The surface covered by this nanobody is a helix and a neighbouring stretch of strand and loop on the mitochondrial thioredoxin-dependent peroxide reductase of Petromyzon marinus. It presents aromatic and aliphatic side chains alongside a few polar and charged ones. Every structure and binding outcome described here was computed, not measured.

Target sequence: MDALATNPPPMSPPVSGIDSKEHPSRTCSMARLSQPAPDFSCRALMQDLAFGSVSLAQHRGRYVLLLFYPLDFSFVCPTELVEFSERAGEFCAAGCDVVASSCDSLYAHFAWVNTPRKAAGLGRVNFPILADCTGAVARAYGAYDEEAGHAYRALFLVDPKGLVRHMTVCDLPIGRSVDEALRQLHAVQFVDKHGDFCPTGWKPGGKHIKNDMKKGLEFFSDEAPSSTSSPSV

Starting nanobody: EVQLVESGGGLVQPGGSLRLSCAASGYTVSDYLNGWYRQAPGKGREFVAAIFPNGQKFYADSVKGRFTISRDNSKNTVYLQMNSLRAEDTAVYYCAAFTDNPELYDYWGQGTQVTVSS

This is the structural model for those sequences.
């Protein structure tokens, strides 16, 4: 049954039960907090509906919110992408570019953005959408579902130095929160500027914890310092 | 050697009509997504209209009902019929050919000027 499958190209039936150590479907890399985000250069549907390319390197000096979603023409995905698009200006004002990605083709993306919401389309969005047709970008981030053949509902915040600072993965029926993505961006910026800690549920202007053993204990009193400044960039 | 050559631009009064042509060589127009884009002075490039290989057509909201994209496969040419022209339609118009095949290139024409003024 198996001995004849040692010749490279052809032959055997679909694949269960073969020695998995030799199968290329396993990945040795994925996005990891505080590590360099996996690089990519990928064809994309641009905001003006031309076809182009987007790379992670193009975004150096800015934050990137990389938004993986499973499928064009699905139910949950457009609710997320529409809200991220409507609020893309808030991310841009904080120095963050939004980039969406799925394993659908450029033609699928083009048709989706040109189909109105009432007809189960997306409508126009204010960020590029990668056409990660091979799943290579999703796999590099650990965001590809090999059994389903599409990306997870996953989100990665990459800082201006190219490091991963936040990751979210959600179950398929559960849409992601734009407010939470913005909160994470602001918290990362605050920590980077001040070197202090953001406690649970922190938002800009809230109480924070000093990165010093004695001063940090003041957070647990009634008089902990609060930040009233805008998040720094 | 792929070429896209736009023609048919010119000066026209508001309310007038023009027909732009994009003569293609080196590829078959029915194999590509063919589109028209425009750029006015001091503005970014914007989408105008597109026709898919299967014949499906898409239009920017600003031109719906006034512009019609079409193609003639025997002449390997894509057209943009522009009716009821307005001053805000003044721009350089570019045709483009886009493909889903990652081993092929996308192509742009050099542009043709359309000026709508009284």
């Amino acid at each position: 049954m198996d001995a004849l499958a040692t010749n490279p190209p052809p032959m055997s039936p679909p694949v269960s039960g073969i020695d998995s150590k030799e199968h290329p479907s396993r990945t040795c890399s994925m996005a990891r907090l505080s590590q360099p985000a996996p690089d990519f250069s990928c064809r994309a549907l641009m905001q003006d509906l031309a076809f182009g390319s987007v790379s992670l390197a193009q975004h150096r000096g800015r934050y990137v919110l990389l938004l993986f979603y499973p499928l064009d023409f699905s139910f949950v995905c457009p609710t997320e992408l529409v809200e991220f698009s409507e609020r893309a200006g808030e991310f841009c004002a904080a120095g963050c570019d939004v980039v969406a990605s799925s394993c659908d083709s450029l033609y699928a993306h083009f048709a989706w953005v040109n189909t109105p919401r009432k007809a189960a389309g997306l409508g126009r969005v204010n960020f590029p959408i990668l056409a990660d047709c091979t799943g290579a970008v999703a796999r590099a981030y650990g965001a590809y579902d090999e059994e389903a053949g599409h990306a997870y509902r996953a989100l990665f915040l990459v800082d201006p130095k190219g490091l991963v600072r936040h990751m979210t993965v959600c179950d398929l029926p559960i849409g992601r929160s734009v407010d939470e993505a913005l909160r994470q961006l602001h918290a990362v910026q605050f920590v980077d500027k001040h070197g202090d800690f953001c406690p649970t549920g922190w938002k800009p202007g809230g109480k924070h914890i000093k990165n010093d053993m004695k001063k940090g204990l003041e957070f647990f009193s009634d008089e902990a310092p609060s930040s009233t400044s805008s998040p720094s960039v | 050697e792929v070429q896209l050559v736009e023609s048919g631009g010119g000066l026209v009064q508001p309310g007038g009509s023009l027909r732009l042509s994009c003569a293609a060589s080196g590829y078959t127009v029915s194999d590509y997504l063919n589109g028209w884009y425009r750029q006015a002075p001091g503005k970014g490039r914007e989408f105008v209209a597109a026709i898919f290989p299967n014949g499906q057509k898409f239009y920017a909201d600003s031109v719906k009902g006034r512009f019609t994209i079409s193609r003639d496969n025997s002449k390997n040419t894509v057209y943009l019929q522009m009716n009821s022209l307005r001053a805000e339609d003044t721009a350089v118009y570019y045709c483009a050919a886009f493909t889903d095949n990652p081993e092929l290139y996308d192509y742009w024409g050099q542009g043709t000027q359309v000026t709508v003024s009284s």

Residues are numbered sequentially along each chain, not by an antibody scheme. A script chose the changes, and each candidate was built on, and compared with, the best design so far, called the reference.

## Candidate 1

Carrying Leu33Arg, Phe52Leu, Phe98Ile and Asp100Asn, the binder was predicted to be greatly impaired relative to the starting design. All four original residues had touched target Tyr107, and no reliable pose emerged without them. A charge among the target's aromatic rings and the loss of two binder rings were plausible, but inseparable, causes.

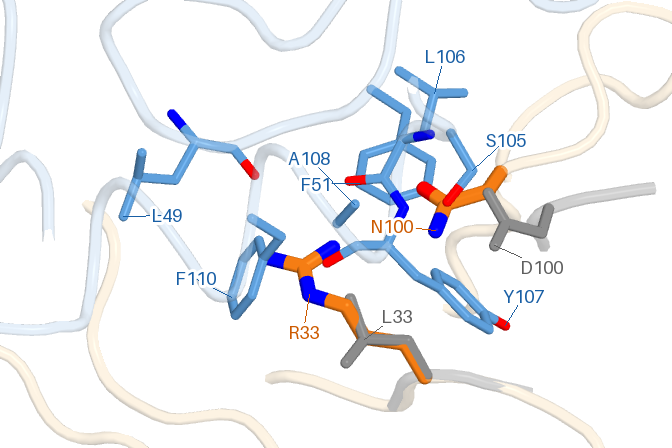
Asp100Asn and Leu33Arg are overlaid on the earlier pose, with old side chains gray, new ones orange and target residues, including Phe51, Tyr107 and Phe110, blue. These views use one predicted model apiece and draw its polar contacts as dashes; a bond that most other predictions lack is treated as absent in the text.

## Candidate 2

Given Phe58Tyr and Glu103Gly, the binder was predicted to bind the target better. In CDR2, Tyr58 kept the phenylalanine's packing against target Phe110 and Asn114 and also reached Ala111. Position 103 in CDR3 had no steady contact before or after. Broader coverage of the helix may have helped, though a more flexible loop could also have contributed. This candidate became the reference.

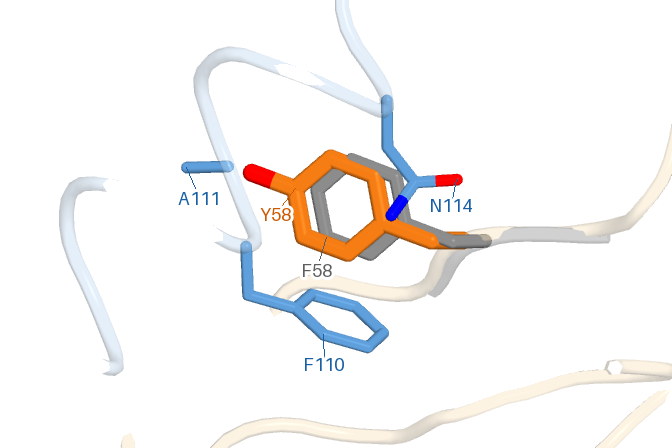
Phe58Tyr is shown beside target Phe110, Ala111 and Asn114.

## Candidate 3

With Pro53Met, Tyr58Leu, Asp100Leu and Asp106Ile, the binder was expected to bind far less tightly, and its placement was uncertain. Pro53 and Tyr58 had rested on the target helix. In CDR3, Asp100 had hydrogen-bonded to target Ser105 and the backbone of Leu106 and Tyr107, while Asp106 had formed a salt bridge with target Arg43. Hydrocarbon side chains cannot supply those polar bonds, which probably contributed to the loss.

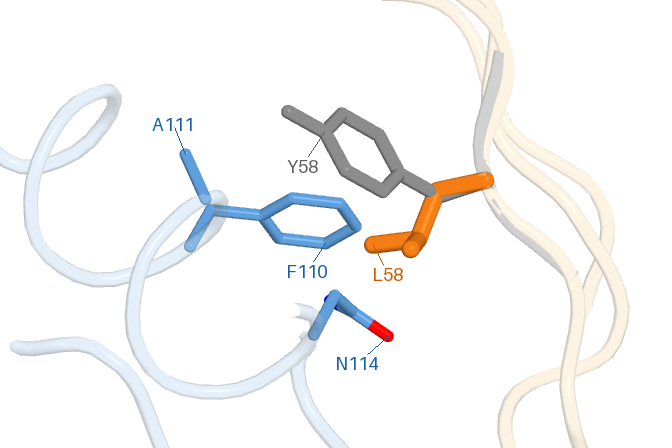
Tyr58Leu is overlaid on the earlier pose near target Phe110, Ala111 and Asn114.

## Candidate 4

According to the prediction, Leu33His, Phe52Leu, Phe98Leu and Thr99Glu made the binder much worse at holding the target. No dependable complex was obtained. Histidine brought polarity to where Leu33 of CDR1 had met target Tyr107 and Phe110, and Leu52 removed a ring from the same patch. Either could have weakened the packing, but neither was separated from the CDR3 changes.

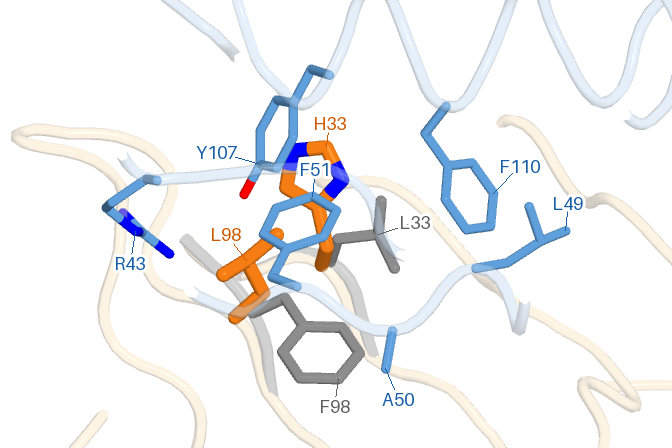
Phe98Leu and Leu33His are overlaid on the earlier pose near target Phe51, Tyr107 and Phe110.

## Candidate 5

Carrying Thr99Val and Asp106Ile, the binder was severely impaired in predicted binding and had no well-defined pose. Both CDR3 residues had engaged target Arg43, Thr99 through a backbone hydrogen bond and Asp106 through its charge. Valine retains the backbone groups, whereas isoleucine cannot form a salt bridge, so Asp106Ile was the more obvious suspect, although the threonine hydroxyl may also have mattered.

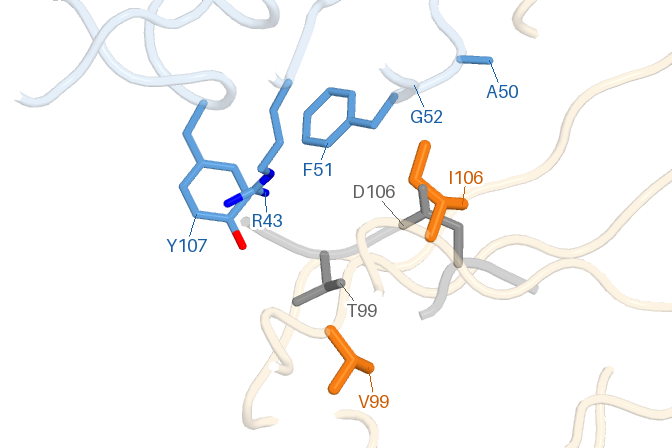
Asp106Ile and Thr99Val are shown with target Arg43, Phe51 and Tyr107.

## Candidate 6

Given Leu33Gly, Phe52Met, Phe98Ser and Asp100Ser, the binder was expected to bind far worse, and it could not be placed reliably. Binder Leu33 and Phe52 had covered target Tyr107 and Phe110, and Phe98 had covered target Ala50 and Phe51. Glycine and serine offer little nonpolar surface, so the changes probably hollowed out the interface while also weakening the bonds from position 100.

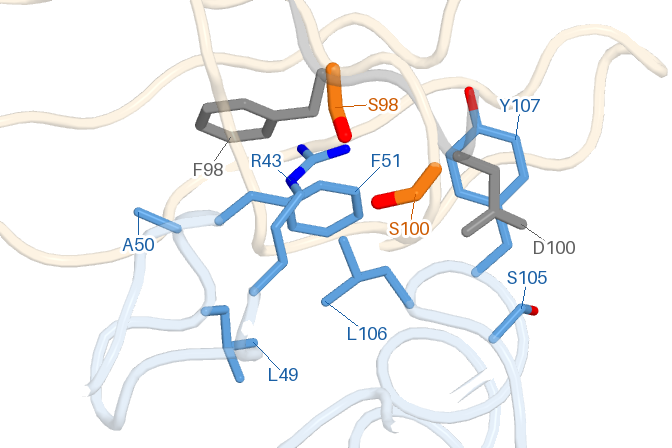
Asp100Ser and Phe98Ser are overlaid on the earlier pose near target Phe51, Ser105 and Tyr107.

## Candidate 7

With Asn54Asp, Phe98Leu, Asn101Asp and Tyr105Asp, the binder was expected to bind more tightly. Leu98 gave up contact with target Ala50 but kept the packing on Phe51 and the backbone hydrogen bond to Tyr107, so a ring was dispensable here. None of the new aspartates touched the target steadily, and binder Thr99 lost its backbone bond to target Arg43. The contacts did not explain the gain. All four changes were carried forward in the new reference.

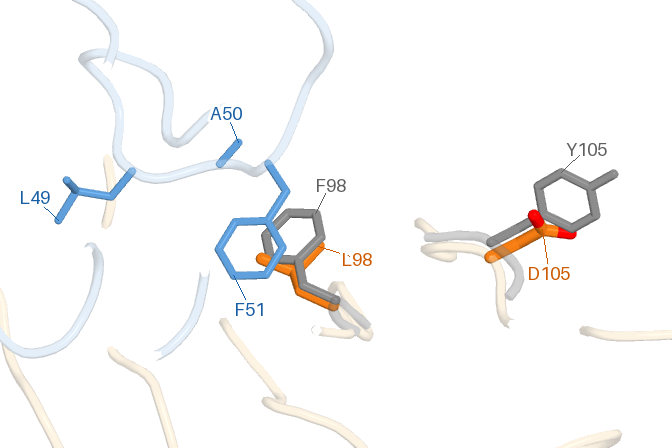
Phe98Leu and Tyr105Asp are shown with target Leu49, Ala50 and Phe51.

## Candidate 8

In the prediction, Asp31Leu, Ala50Val, Tyr58Phe and Thr99Val left the binder much worse at holding the target. Binder Val50 still met target Phe110, Phe58 kept the tyrosine's partners, and position 99 remained marginal. Position 31 lost a faint contact with target Tyr107, while binder Leu104 gained a backbone bond to target Arg43. These small differences did not account for so large a drop.

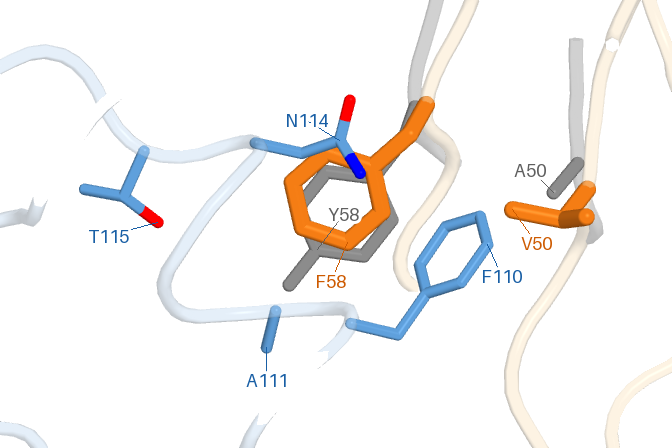
Tyr58Phe and Ala50Val are shown with target Phe110, Ala111 and Asn114.

## Candidate 9

Carrying Tyr32Asp, Ala50Ser, Asp100Ser and Asp106Asn, the binder was modelled as far weaker than the reference. Ser100 still lay against target Tyr107 but made none of the aspartate's hydrogen bonds. Asn106 traded the salt bridge for hydrogen bonds to target Arg43 and the Phe51 backbone. Contacts at positions 32 and 50 were unchanged, and binder Thr99 and Asp101 gained backbone bonds to Arg43. The new bonds apparently could not make up for the lost carboxylates.

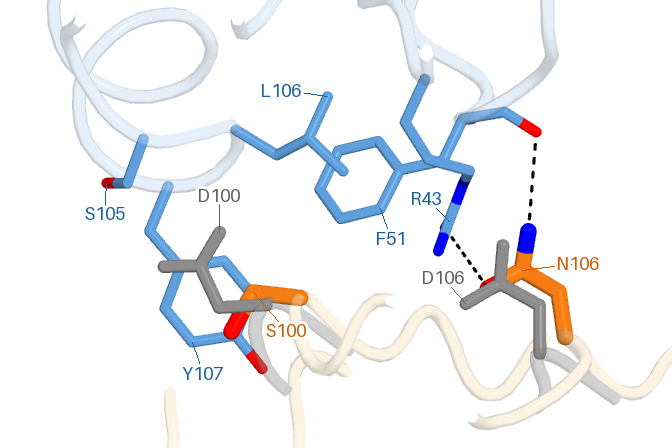
Asp100Ser and Asp106Asn are shown with target Arg43, Phe51, Ser105 and Tyr107.

## Candidate 10

Given Tyr58Met, Leu98Ile, Thr99Met and Asp100Tyr, the binder was predicted to bind much worse, with no trustworthy pose. Met58 removed the ring lying on the target helix, and Ile98 altered the side chain facing target Phe51. Tyrosine was probably too bulky to reproduce the close hydrogen bonding of Asp100 around target Ser105.

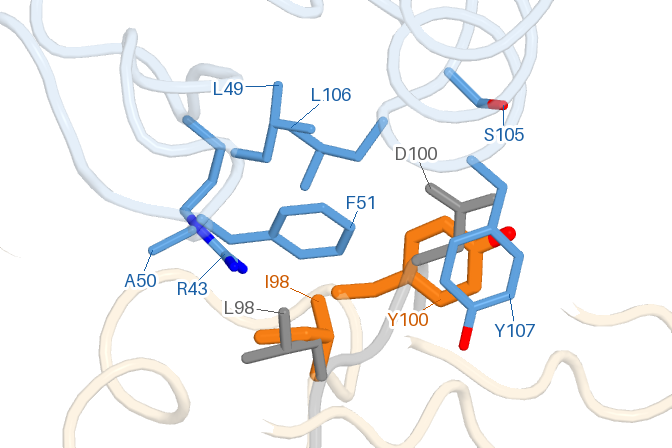
Asp100Tyr and Leu98Ile are overlaid on the earlier pose near target Phe51, Ser105 and Tyr107.

## Candidate 11

With Tyr32Lys, Tyr58Thr, Asp100Asn and Asp106Lys, the binder was expected to bind far less tightly, and its position was unresolved. Lys106 put a positive charge where aspartate had paired with target Arg43, likely causing repulsion. Asn100 kept the size of aspartate without its charge, and Thr58 offered less surface to target Phe110. Tyr32 had only grazed target Tyr107.

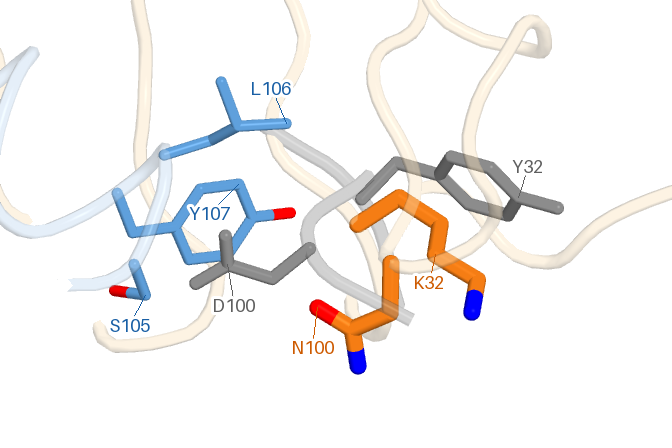
Asp100Asn and Tyr32Lys are overlaid on the earlier pose near target Ser105, Leu106 and Tyr107.

## Candidate 12

According to the prediction, Leu33Phe and Asp106Met greatly loosened the binder's hold. Phe33 added contact with target Phe51, and Met106 lay against target Ala50 and Phe51 instead of pairing with Arg43. The pose shifted, binder Leu98 lost its backbone bond to target Tyr107, and Asp100 lost its bonds to target Ser105 and Leu106. The extra packing seemed to come at the cost of polar alignment.

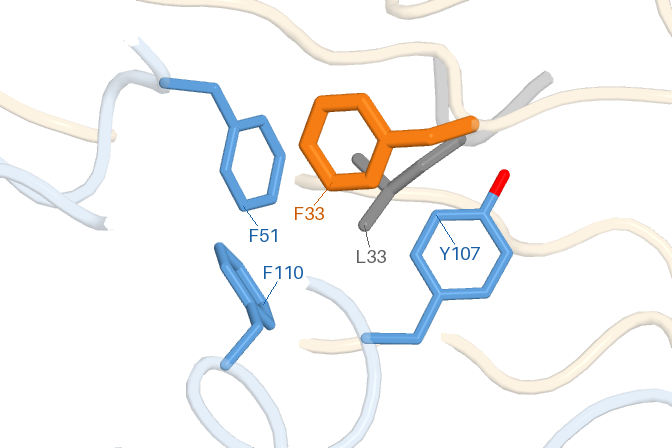
Leu33Phe is shown near target Phe51, Tyr107 and Phe110, with the old binder overlaid on the new pose.

## Candidate 13

Carrying Leu33Asp and Tyr59Gly, the binder was heavily impaired in computed binding and found no convincing pose. A carboxylate would be costly to bury where Leu33 had met target Tyr107 and Phe110. Binder Tyr59 had made no lasting target contact, but glycine there might have destabilised CDR2.

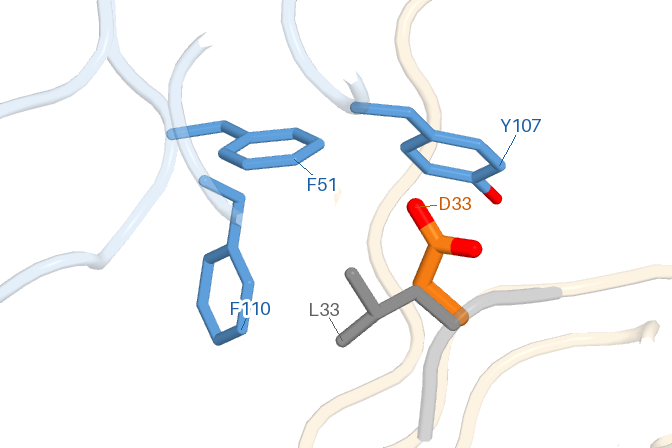
Leu33Asp is overlaid on the earlier pose near target Phe51, Tyr107 and Phe110.

## Candidate 14

Given Ala50Met and Asp100Tyr, the binder was expected to bind far worse, and the complex was poorly defined. Binder Ala50 had sat against target Phe110, and Asp100 had bonded to the start of the target helix. Both replacements were much larger, so crowding may have compounded the loss of the carboxylate.

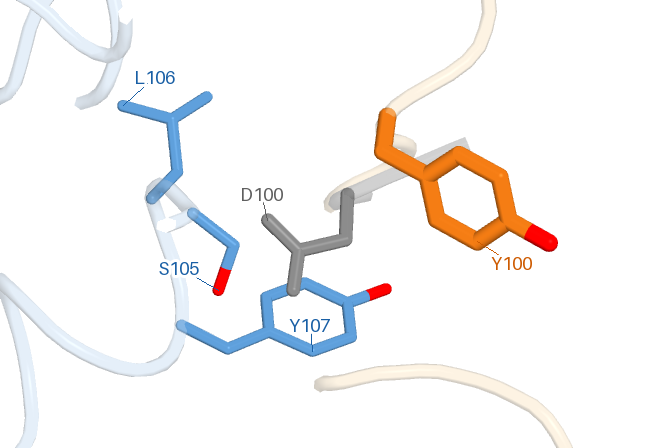
Asp100Tyr is shown with target Ser105, Leu106 and Tyr107.

## Candidate 15

With Leu98Val and Asp100Gln, the binder was predicted to bind much less tightly, without a reliable placement. Valine may have been too short to reach target Phe51 as leucine had. Glutamine, longer than aspartate and neutral, probably matched the backbone of target Leu106 and Tyr107 poorly.

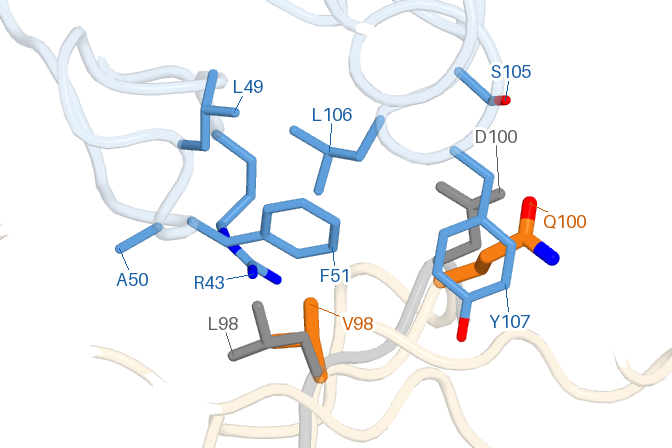
Asp100Gln and Leu98Val are overlaid on the earlier pose near target Phe51, Leu106 and Tyr107.

## Candidate 16

As modelled, Asp31Asn, Phe52Trp, Tyr59Phe and Thr99Leu made the binder far worse at holding the target. Trp52 reached target Ala111 as well as Tyr107 and Phe110, but the pose moved: binder Pro53 left Tyr107, and Tyr58 left Ala111. Binder Asp101 and Leu104 gained backbone bonds to target Arg43, while the other changed positions had little or no contact. The larger ring may have displaced its CDR2 neighbours.

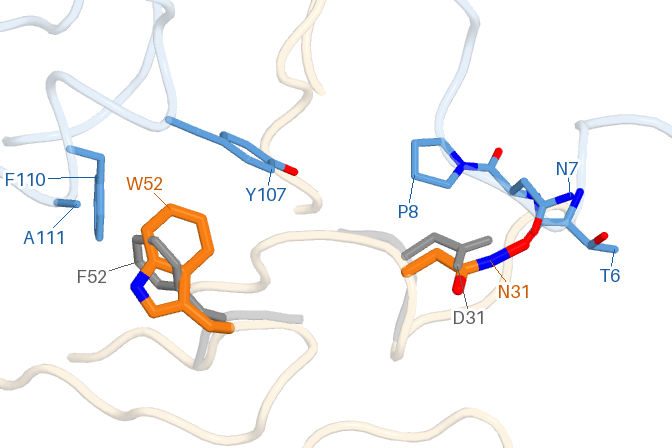
Phe52Trp and Asp31Asn are shown with target Tyr107, Phe110 and Ala111, the old binder overlaid on the new pose.

## The resulting design

Candidate 7 was the best overall, with predicted binding far better than at the start. It carried Asn54Asp, Phe58Tyr, Phe98Leu, Asn101Asp, Glu103Gly and Tyr105Asp.

Final sequence: EVQLVESGGGLVQPGGSLRLSCAASGYTVSDYLNGWYRQAPGKGREFVAAIFPDGQKYYADSVKGRFTISRDNSKNTVYLQMNSLRAEDTAVYYCAALTDDPGLDDYWGQGTQVTVSS

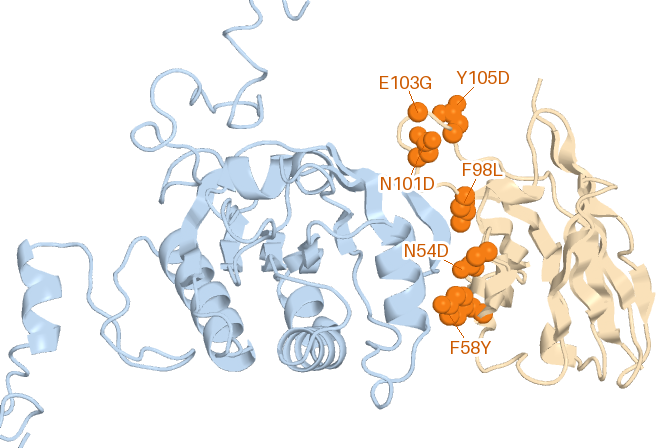
The final complex is shown with the target pale blue, the binder pale orange and side chains that differ from the start as orange spheres.

## What the predictions favored

The predictions favored a closely fitted nonpolar face over target Phe51, Tyr107 and Phe110. The binder supplied it with leucine at 33, alanine at 50, phenylalanine at 52, proline at 53, an aromatic ring at 58, and leucine or phenylalanine at 98. Its framework residues Tyr37, Phe47 and Trp108 covered target Leu49 and Ala50, and Arg45 paired with target Asp48, but these were never varied.

They also favored two binder aspartates: Asp100 at the start of the target helix, where exposed backbone amides suit a negative charge, and Asp106 opposite target Arg43. Every candidate that replaced either one, or binder Leu33, Ala50, Phe52 or Thr99, was predicted to bind far worse, although no change was tested alone. On that evidence, the predictions argued against removing those carboxylates, or adding charge or bulk against the aromatic patch, even where a larger side chain gained contacts.